How does an antibody grip a helical surface where opposite charges sit among greasy side chains? Burying a nonpolar patch is usually favourable, but covering a charged group strips away its water, and the binder has to offer something in return. That is the problem posed by this site on a DUF1330 domain-containing protein from Pseudomonadota.

The target sequence is: MPAYMIVEVETTDEALMAEYRKHTPGLVAKFGGKFIVRGGKTRTLEGGWTPPRVVVLEFPSYEAAEKFYESPEYKPVLEMRLKAGKSKAILVDGHSG

The starting antibody Fv is: VH: EVQLVQSGAEVKKPGASVKVSCKASGYTFTYFEIHWVRQAPGQGLEWMGRIDIEDGDTNYAQKFQGRVTMTRDTSISTAYMELSRLRSDDTAVYYCARYPLDYWGQGTLVTVSS VL: QSVLTQPPSVSEAPRQRVTISCSGSSSNSRRYVIHWYQQLPGKAPKLLIYYNSFRPAGVSDRFSGSKSGTSASLAISGLQSEDEADYYCAAHDLRSDTWVFGGGTKLTVL

Folding the sequences together gives this model.
């Protein structure tokens, strides 16, 4: 059953965030994931929610997404994102349809 | 296994151009930049530039600006580096490497002599 | 354009520890990071340390890197004859997205 990691990002250091983004395609793929939203156009429909950038990753399972996020390989890469901006991230289980 | 396989050695005259190829395998080619680094005989490493494979964007070292062109063909997972107006001090081994230069090609010797 | 300075050579006895320095002149050390490469004779370089101190999978924990201000160092503990090589630091300027290599350091294990 797929799972999804949803990330909102406000960048405060563009150079460091660009460096972070160089690493994530390869790491996400290593753990079986793929980008399904990667900073695409957004439109606020209600609630005043205006995140500057949204990323959605799909993983083959909740466990695969956890393994990616907690991996030794992602740890220094994650530190780049956390230094380069403000972000919120959740992991959510998919619906088996 | 990740591999970068480069084209063979070249002998060129001053004033000519050379185009070195770098064929990638074992990974998704568009997910990584390709960098080009050269090493003259008995000398250190010299960064020439890089290309973002996904969108083709390039950055070149100032020394090579105006003489180097880096391109790619995603349909055959191959990156290219072309250096023009060659001179004898361009004699070197030319390497391609995947960002963050964790995998390197075998190197291509380019000899520039009259 | 930054210049990275490395000692041309260092030597140390087997099983001892050596450090290799890498010094830059940049006034803004936050905007660049240091990587380290090993080059055995006749071989392509191998990544040892990335982003100042990160060691990729498959690199022995005998190798460590650090950066403070405009100075960085690579430390190699428990020296082995197989560690004889040339070692390069590289500065990656994150703002301009350009790289420069140091001149290299030849390590001899006596």
């Amino acid at each position: 059953m797929p799972a999804y990691m949803i990330v909102e990002v406000e960048t405060t250091d563009e150079a460091l965030m660009a460096e972070y983004r160089k690493h994530t395609p390869g790491l996400v793929a290593k753990f079986g994931g793929k980008f399904i939203v990667r900073g695409g156009k957004t439109r606020t429909l209600e609630g005043g929610w205006t995140p500057p950038r949204v990323v959605v990753l799909e993983f083959p399972s909740y466990e695969a997404a956890e393994k990616f996020y907690e991996s030794p390989e992602y740890k220094p890469v994650l530190e780049m994102r956390l230094k380069a901006g403000k972000s919120k991230a959740i992991l959510v289980d998919g619906h088996s349809g | 296994e990740v591999q970068l396989v480069q084209s063979g050695a070249e002998v060129k005259k001053p004033g000519a151009s050379v185009k070195v190829s770098c064929k990638a395998s074992g990974y998704t080619f568009t997910y990584f930049e390709i960098h080009w680094v050269r090493q003259a005989p008995g000398q250190g490493l010299e960064w020439m530039g890089r290309i973002d494979i996904e969108d083709g964007d390039t950055n070149y070292a100032q020394k090579f600006q105006g003489r180097v062109t880096m391109t790619r063909d995603t349909s055959i997972s191959t990156a290219y580096m072309e250096l023009s107006r060659l001179r004898s001090d361009d004699t070197a081994v030319y390497y391609c490497a995947r960002y963050p230069l964790d995998y390197w090609g075998q190197g291509t010797l380019v000899t520039v002599s009259s | 354009q930054s210049v990275l300075t490395q000692p041309p050579s260092v030597s140390e006895a087997p099983r001892q520890r050596v450090t290799i320095s890498c010094s830059g002149s940049s006034s803004n050390s936050r905007r660049y990071v240091i990587h380290w490469y090993q080059q055995l004779p006749g071989k392509a370089p191998k990544l040892l340390i990335y982003y100042n101190s990160f060691r990729p999978a498959g690199v022995s924990d005998r190798f460590s890197g650090s950066k403070s201000g405009t100075s960085a160092s690579l430390a190699i503990s428990g020296l082995q004859s197989e560690d004889e090589a040339d070692y390069y630091c590289a500065a990656h300027d994150l703002r301009s997205d350009t790289w420069v290599f140091g001149g290299g350091t030849k390590l001899t294990v006596l």

Residues are numbered sequentially along each chain, without an antibody numbering scheme. Every structure and every verdict on binding here comes from computation, and none from experiment.

At the start, target K22 forms salt bridges with heavy-chain E33 and light-chain D97, while heavy-chain Y99 hydrogen-bonds to target E19 and H23. Heavy-chain Y31 and F32 cover target P25, G26 and A29. Light-chain Y51 rests on target M80, F54 on P76, and L94 on L16 and E19. Each variant is compared with the parent sequence, meaning the best design so far.

What does light-chain Y50N do, in the framework beside CDR-L2?

Prediction: It is very harmful. The tyrosine only grazes target H23 and M80, yet with asparagine the complex has no reliable pose. The ring may support neighbouring binder residues, a job a small amide would do poorly.

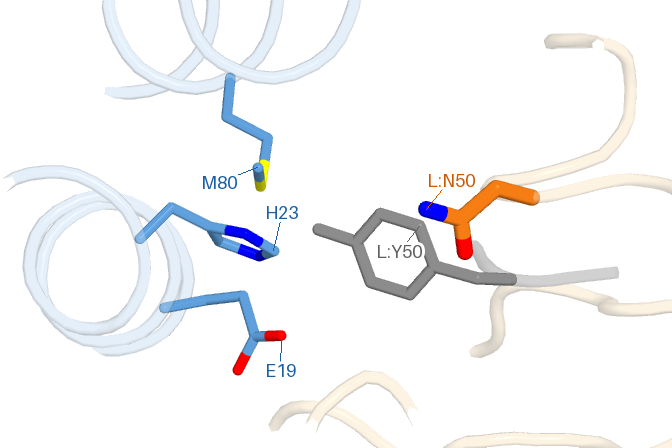
Light-chain Y50N is shown with target E19, H23 and M80, with the old side chain gray, the new one orange and the target's residues blue. Each close-up shows one of several predicted models, with close polar atoms joined by dashes; the text follows the consensus of the predictions, so the two can differ.

What if light-chain Y50N comes with R95K in CDR-L3?

Prediction: The pair is harmful. N50 makes no consistent target contact, and K95 brushes target A15 just as arginine does. Light-chain Y51 gains packing and a hydrogen bond with target H23. The contacts do not explain why this variant suffers less than Y50N alone.

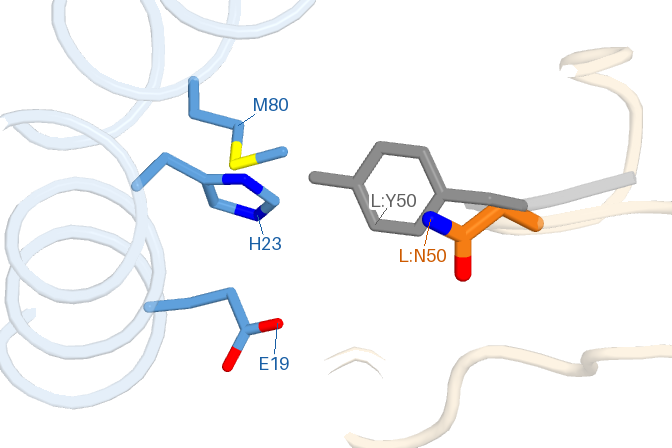
Light-chain Y50N is shown near target E19, H23 and M80.

How does heavy-chain Y99F, in CDR-H3, fare together with light-chain Y51S/L94I?

Prediction: This combination does great harm, and no dependable pose emerges. It removes the hydroxyl that bonds to target E19 and H23, takes away the ring on M80, and reshapes the side chain on L16. Any of these could matter, so none can be blamed alone.

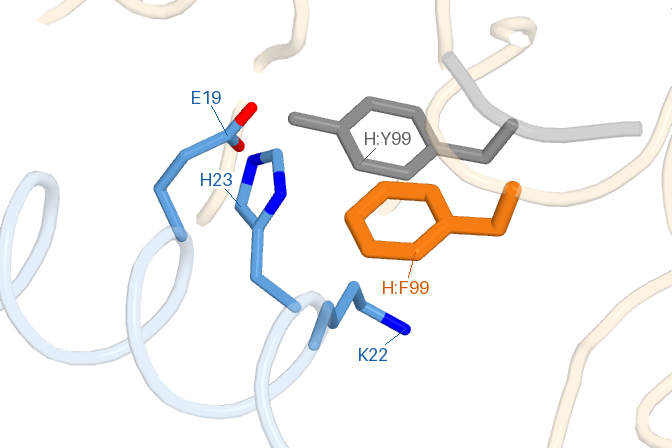
Heavy-chain Y99F is shown with target E19, K22 and H23.

Is there room for heavy-chain Y99W?

Prediction: The mutation is harmless, with no real gain. Tryptophan packs against target E19, K22 and H23 and keeps the hydrogen bond to E19, but loses the one to H23. Light-chain Y51 now bonds to both E19 and H23, which may compensate. The parent sequence keeps tyrosine.

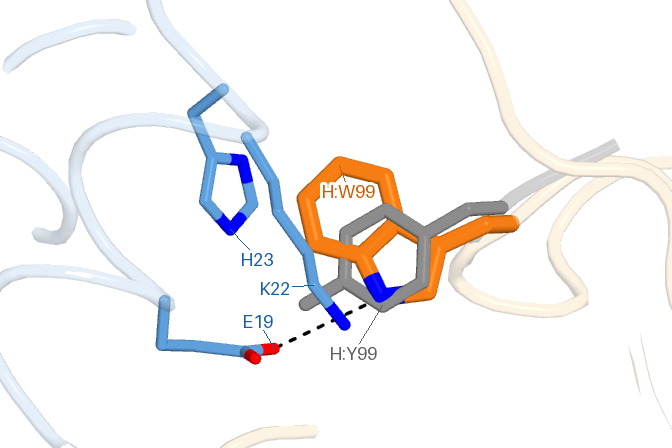
Heavy-chain Y99W is shown with target E19, K22 and H23.

What comes of light-chain R30D/H92L, in CDR-L1 and CDR-L3?

Prediction: The pair is harmless and leaves binding about level. Position 30 has no stable target contact with either charge. H92 only skims target E19 and K22, whereas leucine packs on E19, and heavy-chain Y99 and P100 add packing on E19 and H23. The extra contacts bring no net benefit, and neither mutation is kept.

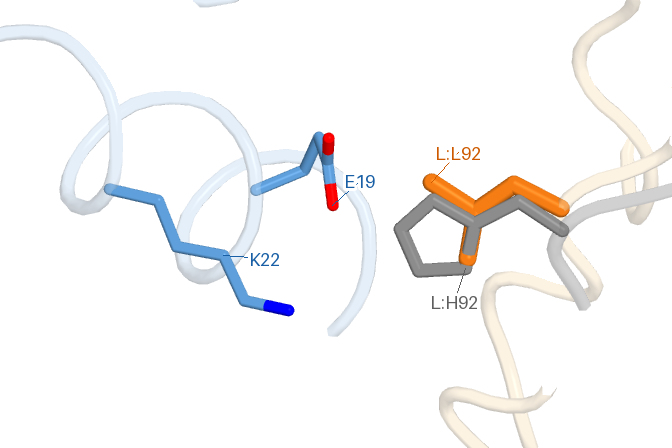
Light-chain H92L is shown with target E19 and K22.

What happens with light-chain Y50V/L94Y?

Prediction: The result is strongly harmful, leaving no trustworthy pose. Position 50 again loses its ring, and a bulky aromatic replaces the leucine on target L16 and E19. Lost support and crowding are both plausible, but this variant cannot separate them.

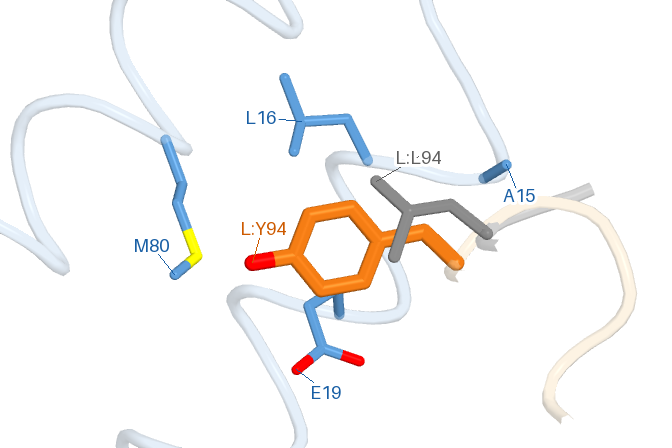
Light-chain L94Y is shown with target A15, L16, E19 and M80.

What about changing CDR-L3 with light-chain H92L/L94I/R95P?

Prediction: Together these are helpful. L92 packs on target E19, and isoleucine shifts position 94 from L16 and E19 toward A15 and L16. P95, like arginine, has only a glancing contact with A15. Light-chain Y51 also gains hydrogen bonds to E19 and H23. Isoleucine may fit the nonpolar patch better and proline may stiffen the loop, but the credit belongs to the set. All three enter the parent sequence.

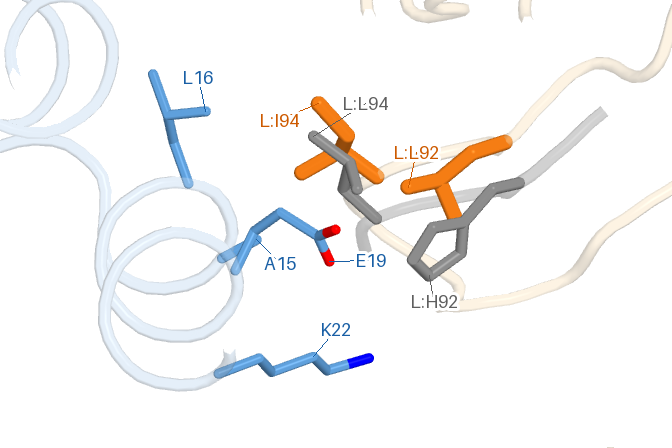
Light-chain L94I and H92L are shown with target A15, L16, E19 and K22.

How does light-chain Y51D behave in CDR-L2?

Prediction: It is severely harmful. The tyrosine bonds to target E19 and H23 and packs on H23 and M80, while the aspartate variant finds no convincing pose. Aspartate is probably too short to bridge these helices, and it brings negative charge toward E19.

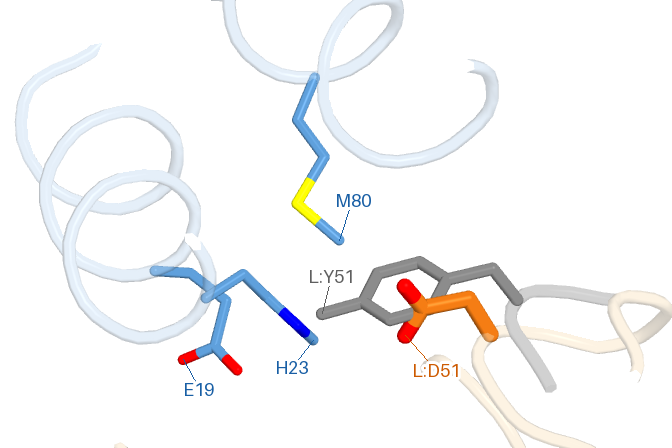
Light-chain Y51D is shown with target E19, H23 and M80.

Does the length of an acid matter, as in light-chain D97E in CDR-L3?

Prediction: The longer side chain is harmful. Both acids form a salt bridge with target K22, and glutamate even avoids aspartate's close approach to the like-charged E19. The contacts therefore do not account for the loss, although the shorter, less flexible aspartate may suit the loop better.

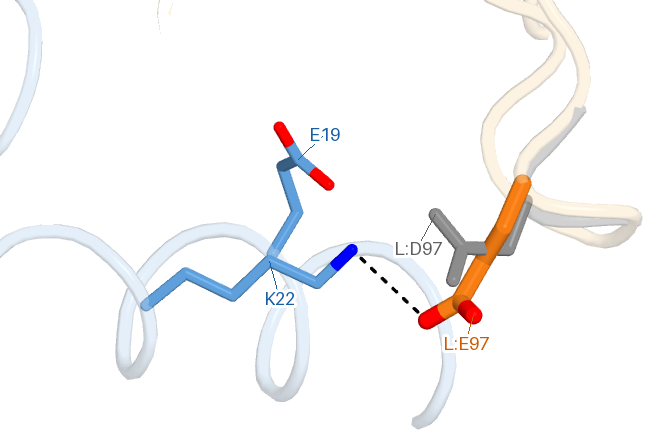
Light-chain D97E is shown with target E19 and K22.

What follows from pairing heavy-chain Y99F with light-chain Y51H?

Prediction: This pairing is helpful. Both positions give up their hydrogen bonds to target E19 and H23. F99 still packs on E19, K22 and H23, while H51 leaves H23 and lies against P76 and M80. Those hydrogen bonds are evidently not essential in the model, though we cannot yet say which mutation brings the gain. Both are carried into the parent sequence.

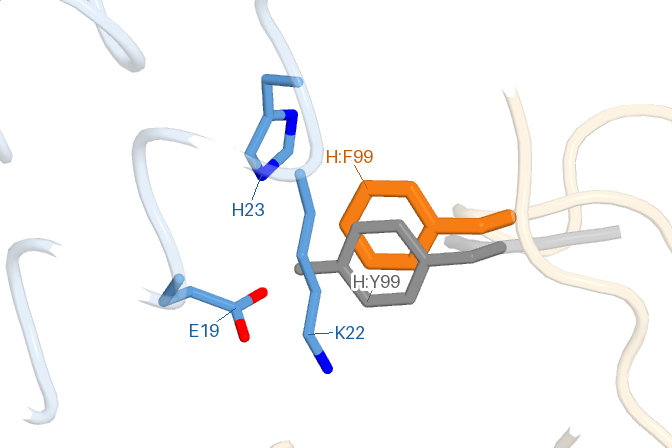
Heavy-chain Y99F is shown with target E19, K22 and H23.

What if heavy-chain F99Y and light-chain I94L restore the starting residues there?

Prediction: The double reversal is harmful. Y99 recovers its hydrogen bonds to target E19 and H23, but L94 packs on E19 in place of A15 and L16. Packing also disappears between heavy-chain Y31 and target G26, light-chain H51 and P76, and light-chain F54 and K75. The regained polar contacts seem not to pay for the looser fit.

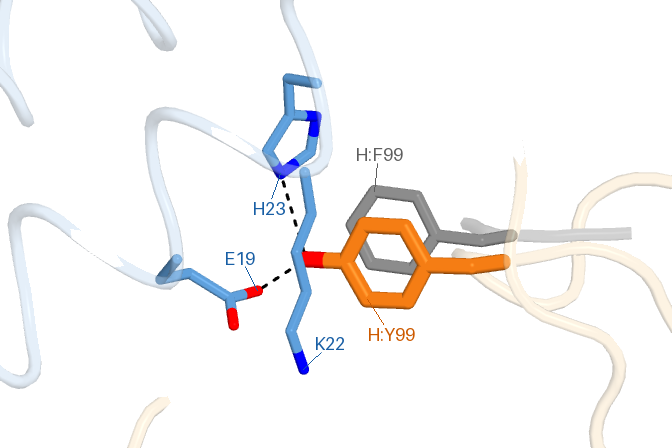
Heavy-chain F99Y is shown with target E19, K22 and H23.

How does a polar side chain fare there, with heavy-chain F99Q?

Prediction: Glutamine is harmful. Where phenylalanine packs across target E19, K22 and H23, it just reaches H23. Heavy-chain P100 gains contact with H23, and light-chain F54 trades target K75 for P72. A broad ring probably covers the carbon-rich stems of E19 and K22 better than a flexible amide does.

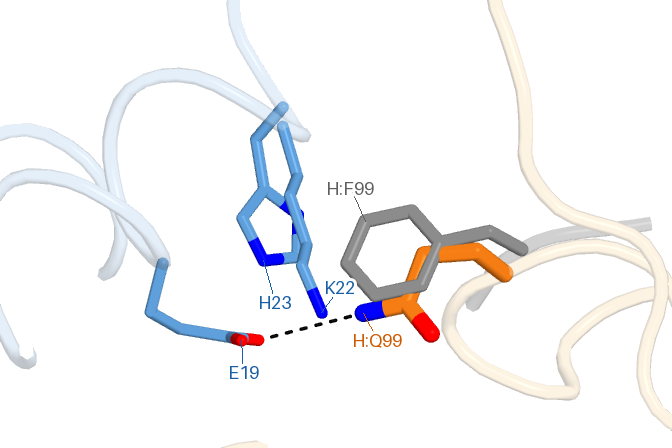
Heavy-chain F99Q is shown with target E19, K22 and H23.

What does light-chain H51Y do in the present background?

Prediction: The return to tyrosine is helpful. Histidine touches target P76 and M80, whereas tyrosine keeps M80 and reaches E19 and H23 with both packing and hydrogen bonds. Heavy-chain P100 gains packing on H23, while light-chain L92 loses it on E19. This becomes the parent sequence. It differs from the earlier H92L/L94I/R95P design only by heavy-chain Y99F, which we can now credit with a predicted benefit of its own.

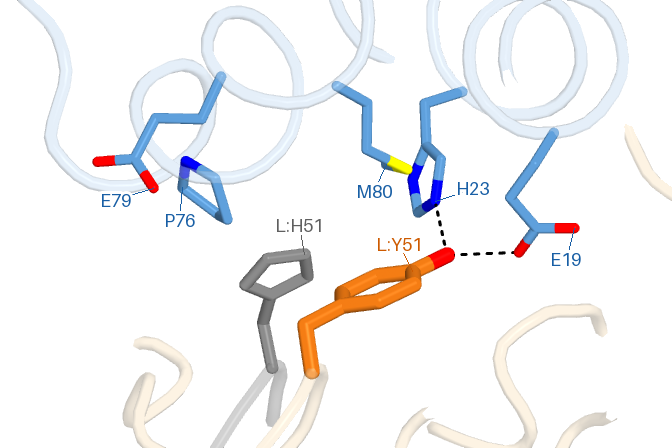
Light-chain H51Y is shown with target E19, H23, P76, E79 and M80.

What is the effect of light-chain I94G?

Prediction: The harm is large, and the antibody adopts a different pose. Isoleucine here covers target A15, L16 and E19, while glycine scarcely meets E19. Removing the side chain likely costs a hydrophobic anchor and may loosen the loop as well.

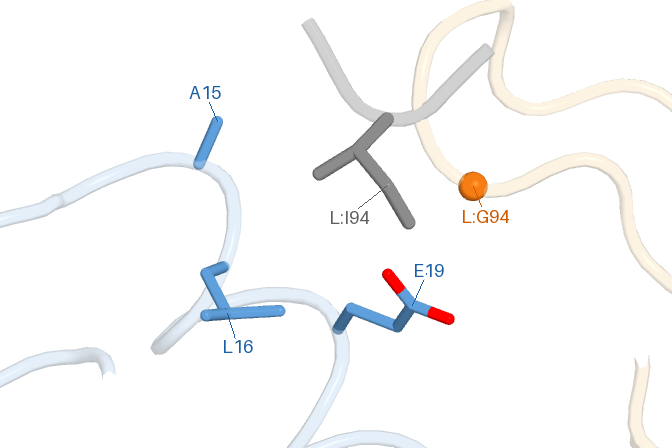
Light-chain I94G is shown with target A15, L16 and E19.

Where does light-chain Y51H/I94V/P95A lead?

Prediction: These mutations are very harmful as a group. H51 packs on target P76 and M80 but loses E19 and H23. V94 keeps A15 and L16 but loses E19, which light-chain L92 now contacts, and A95 grazes A15 as proline does. We have already seen histidine trail tyrosine at 51. The smaller valine and the loss of proline may add to that, but their shares are unknown.

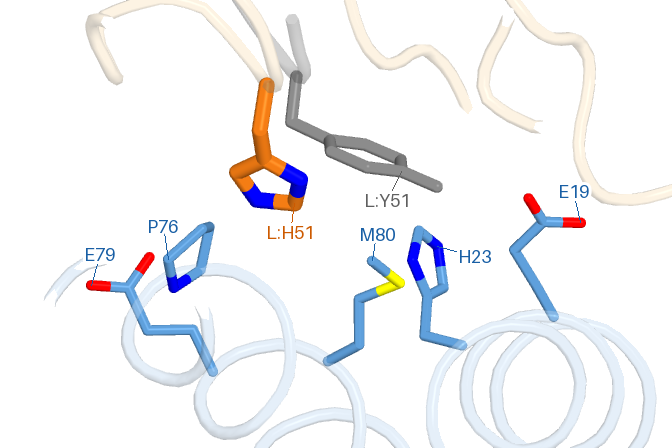
Light-chain Y51H is shown with target E19, H23, P76, E79 and M80.

How does heavy-chain E33L, in CDR-H1, combine with light-chain Y50R?

Prediction: The combination is markedly harmful, and the pose shifts. L33 still packs on target K22 but cannot form the salt bridge. Y50, which in this parent sequence rests on target P76, gives way to an arginine that pairs with E73 but approaches the positive K30. Light-chain Y51 gains P76 and loses its packing on E19. The new salt bridge apparently cannot offset these changes, though neither mutation is tested alone.

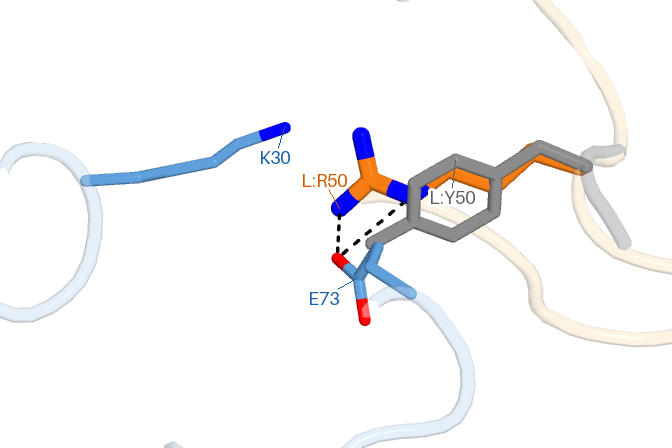
Light-chain Y50R is shown with target K30 and E73, with the old binder laid onto the new pose.

The best design overall carries heavy-chain Y99F and light-chain H92L/L94I/R95P. It is predicted to bind far better than the starting antibody, with a confidently modelled interface.

Its sequence is: VH: EVQLVQSGAEVKKPGASVKVSCKASGYTFTYFEIHWVRQAPGQGLEWMGRIDIEDGDTNYAQKFQGRVTMTRDTSISTAYMELSRLRSDDTAVYYCARFPLDYWGQGTLVTVSS VL: QSVLTQPPSVSEAPRQRVTISCSGSSSNSRRYVIHWYQQLPGKAPKLLIYYNSFRPAGVSDRFSGSKSGTSASLAISGLQSEDEADYYCAALDIPSDTWVFGGGTKLTVL

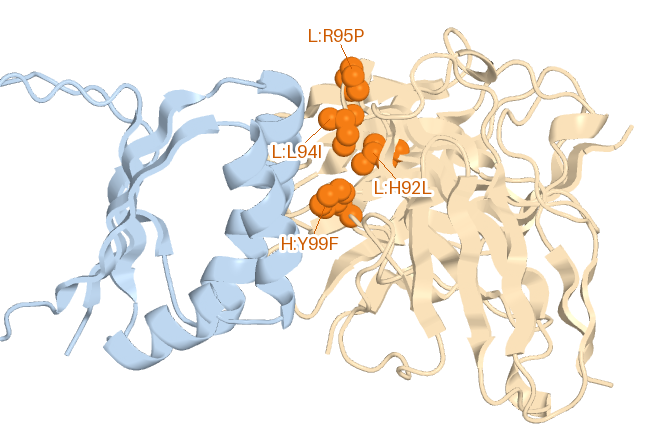
The whole final complex is shown with the target pale blue, the binder pale orange and the side chains that differ from the start as orange spheres.

So what does this target want from a binder? The predictions favor aromatic rings over its E19, K22 and H23, with different jobs for each ring. At heavy-chain 99 they favor phenylalanine for packing, ahead of tyrosine or glutamine. At light-chain 51 they favor tyrosine, which bonds to target E19 and H23 while reaching M80. Light-chain 94 does best with isoleucine on target A15, L16 and E19, in a loop that also carries L92 and P95.

Around this core, the favored design keeps heavy-chain E33 and light-chain D97 paired with target K22, and heavy-chain Y31 and F32 over P25, G26 and A29. It also keeps tyrosine at light-chain 50, since every variant replacing it scores as a predicted loss. The predictions argue against an acid at light-chain 51, glycine at 94 and a longer acid at 97. They also caution against judging by polar contacts alone, because here an added hydrogen bond or salt bridge can accompany weaker predicted binding.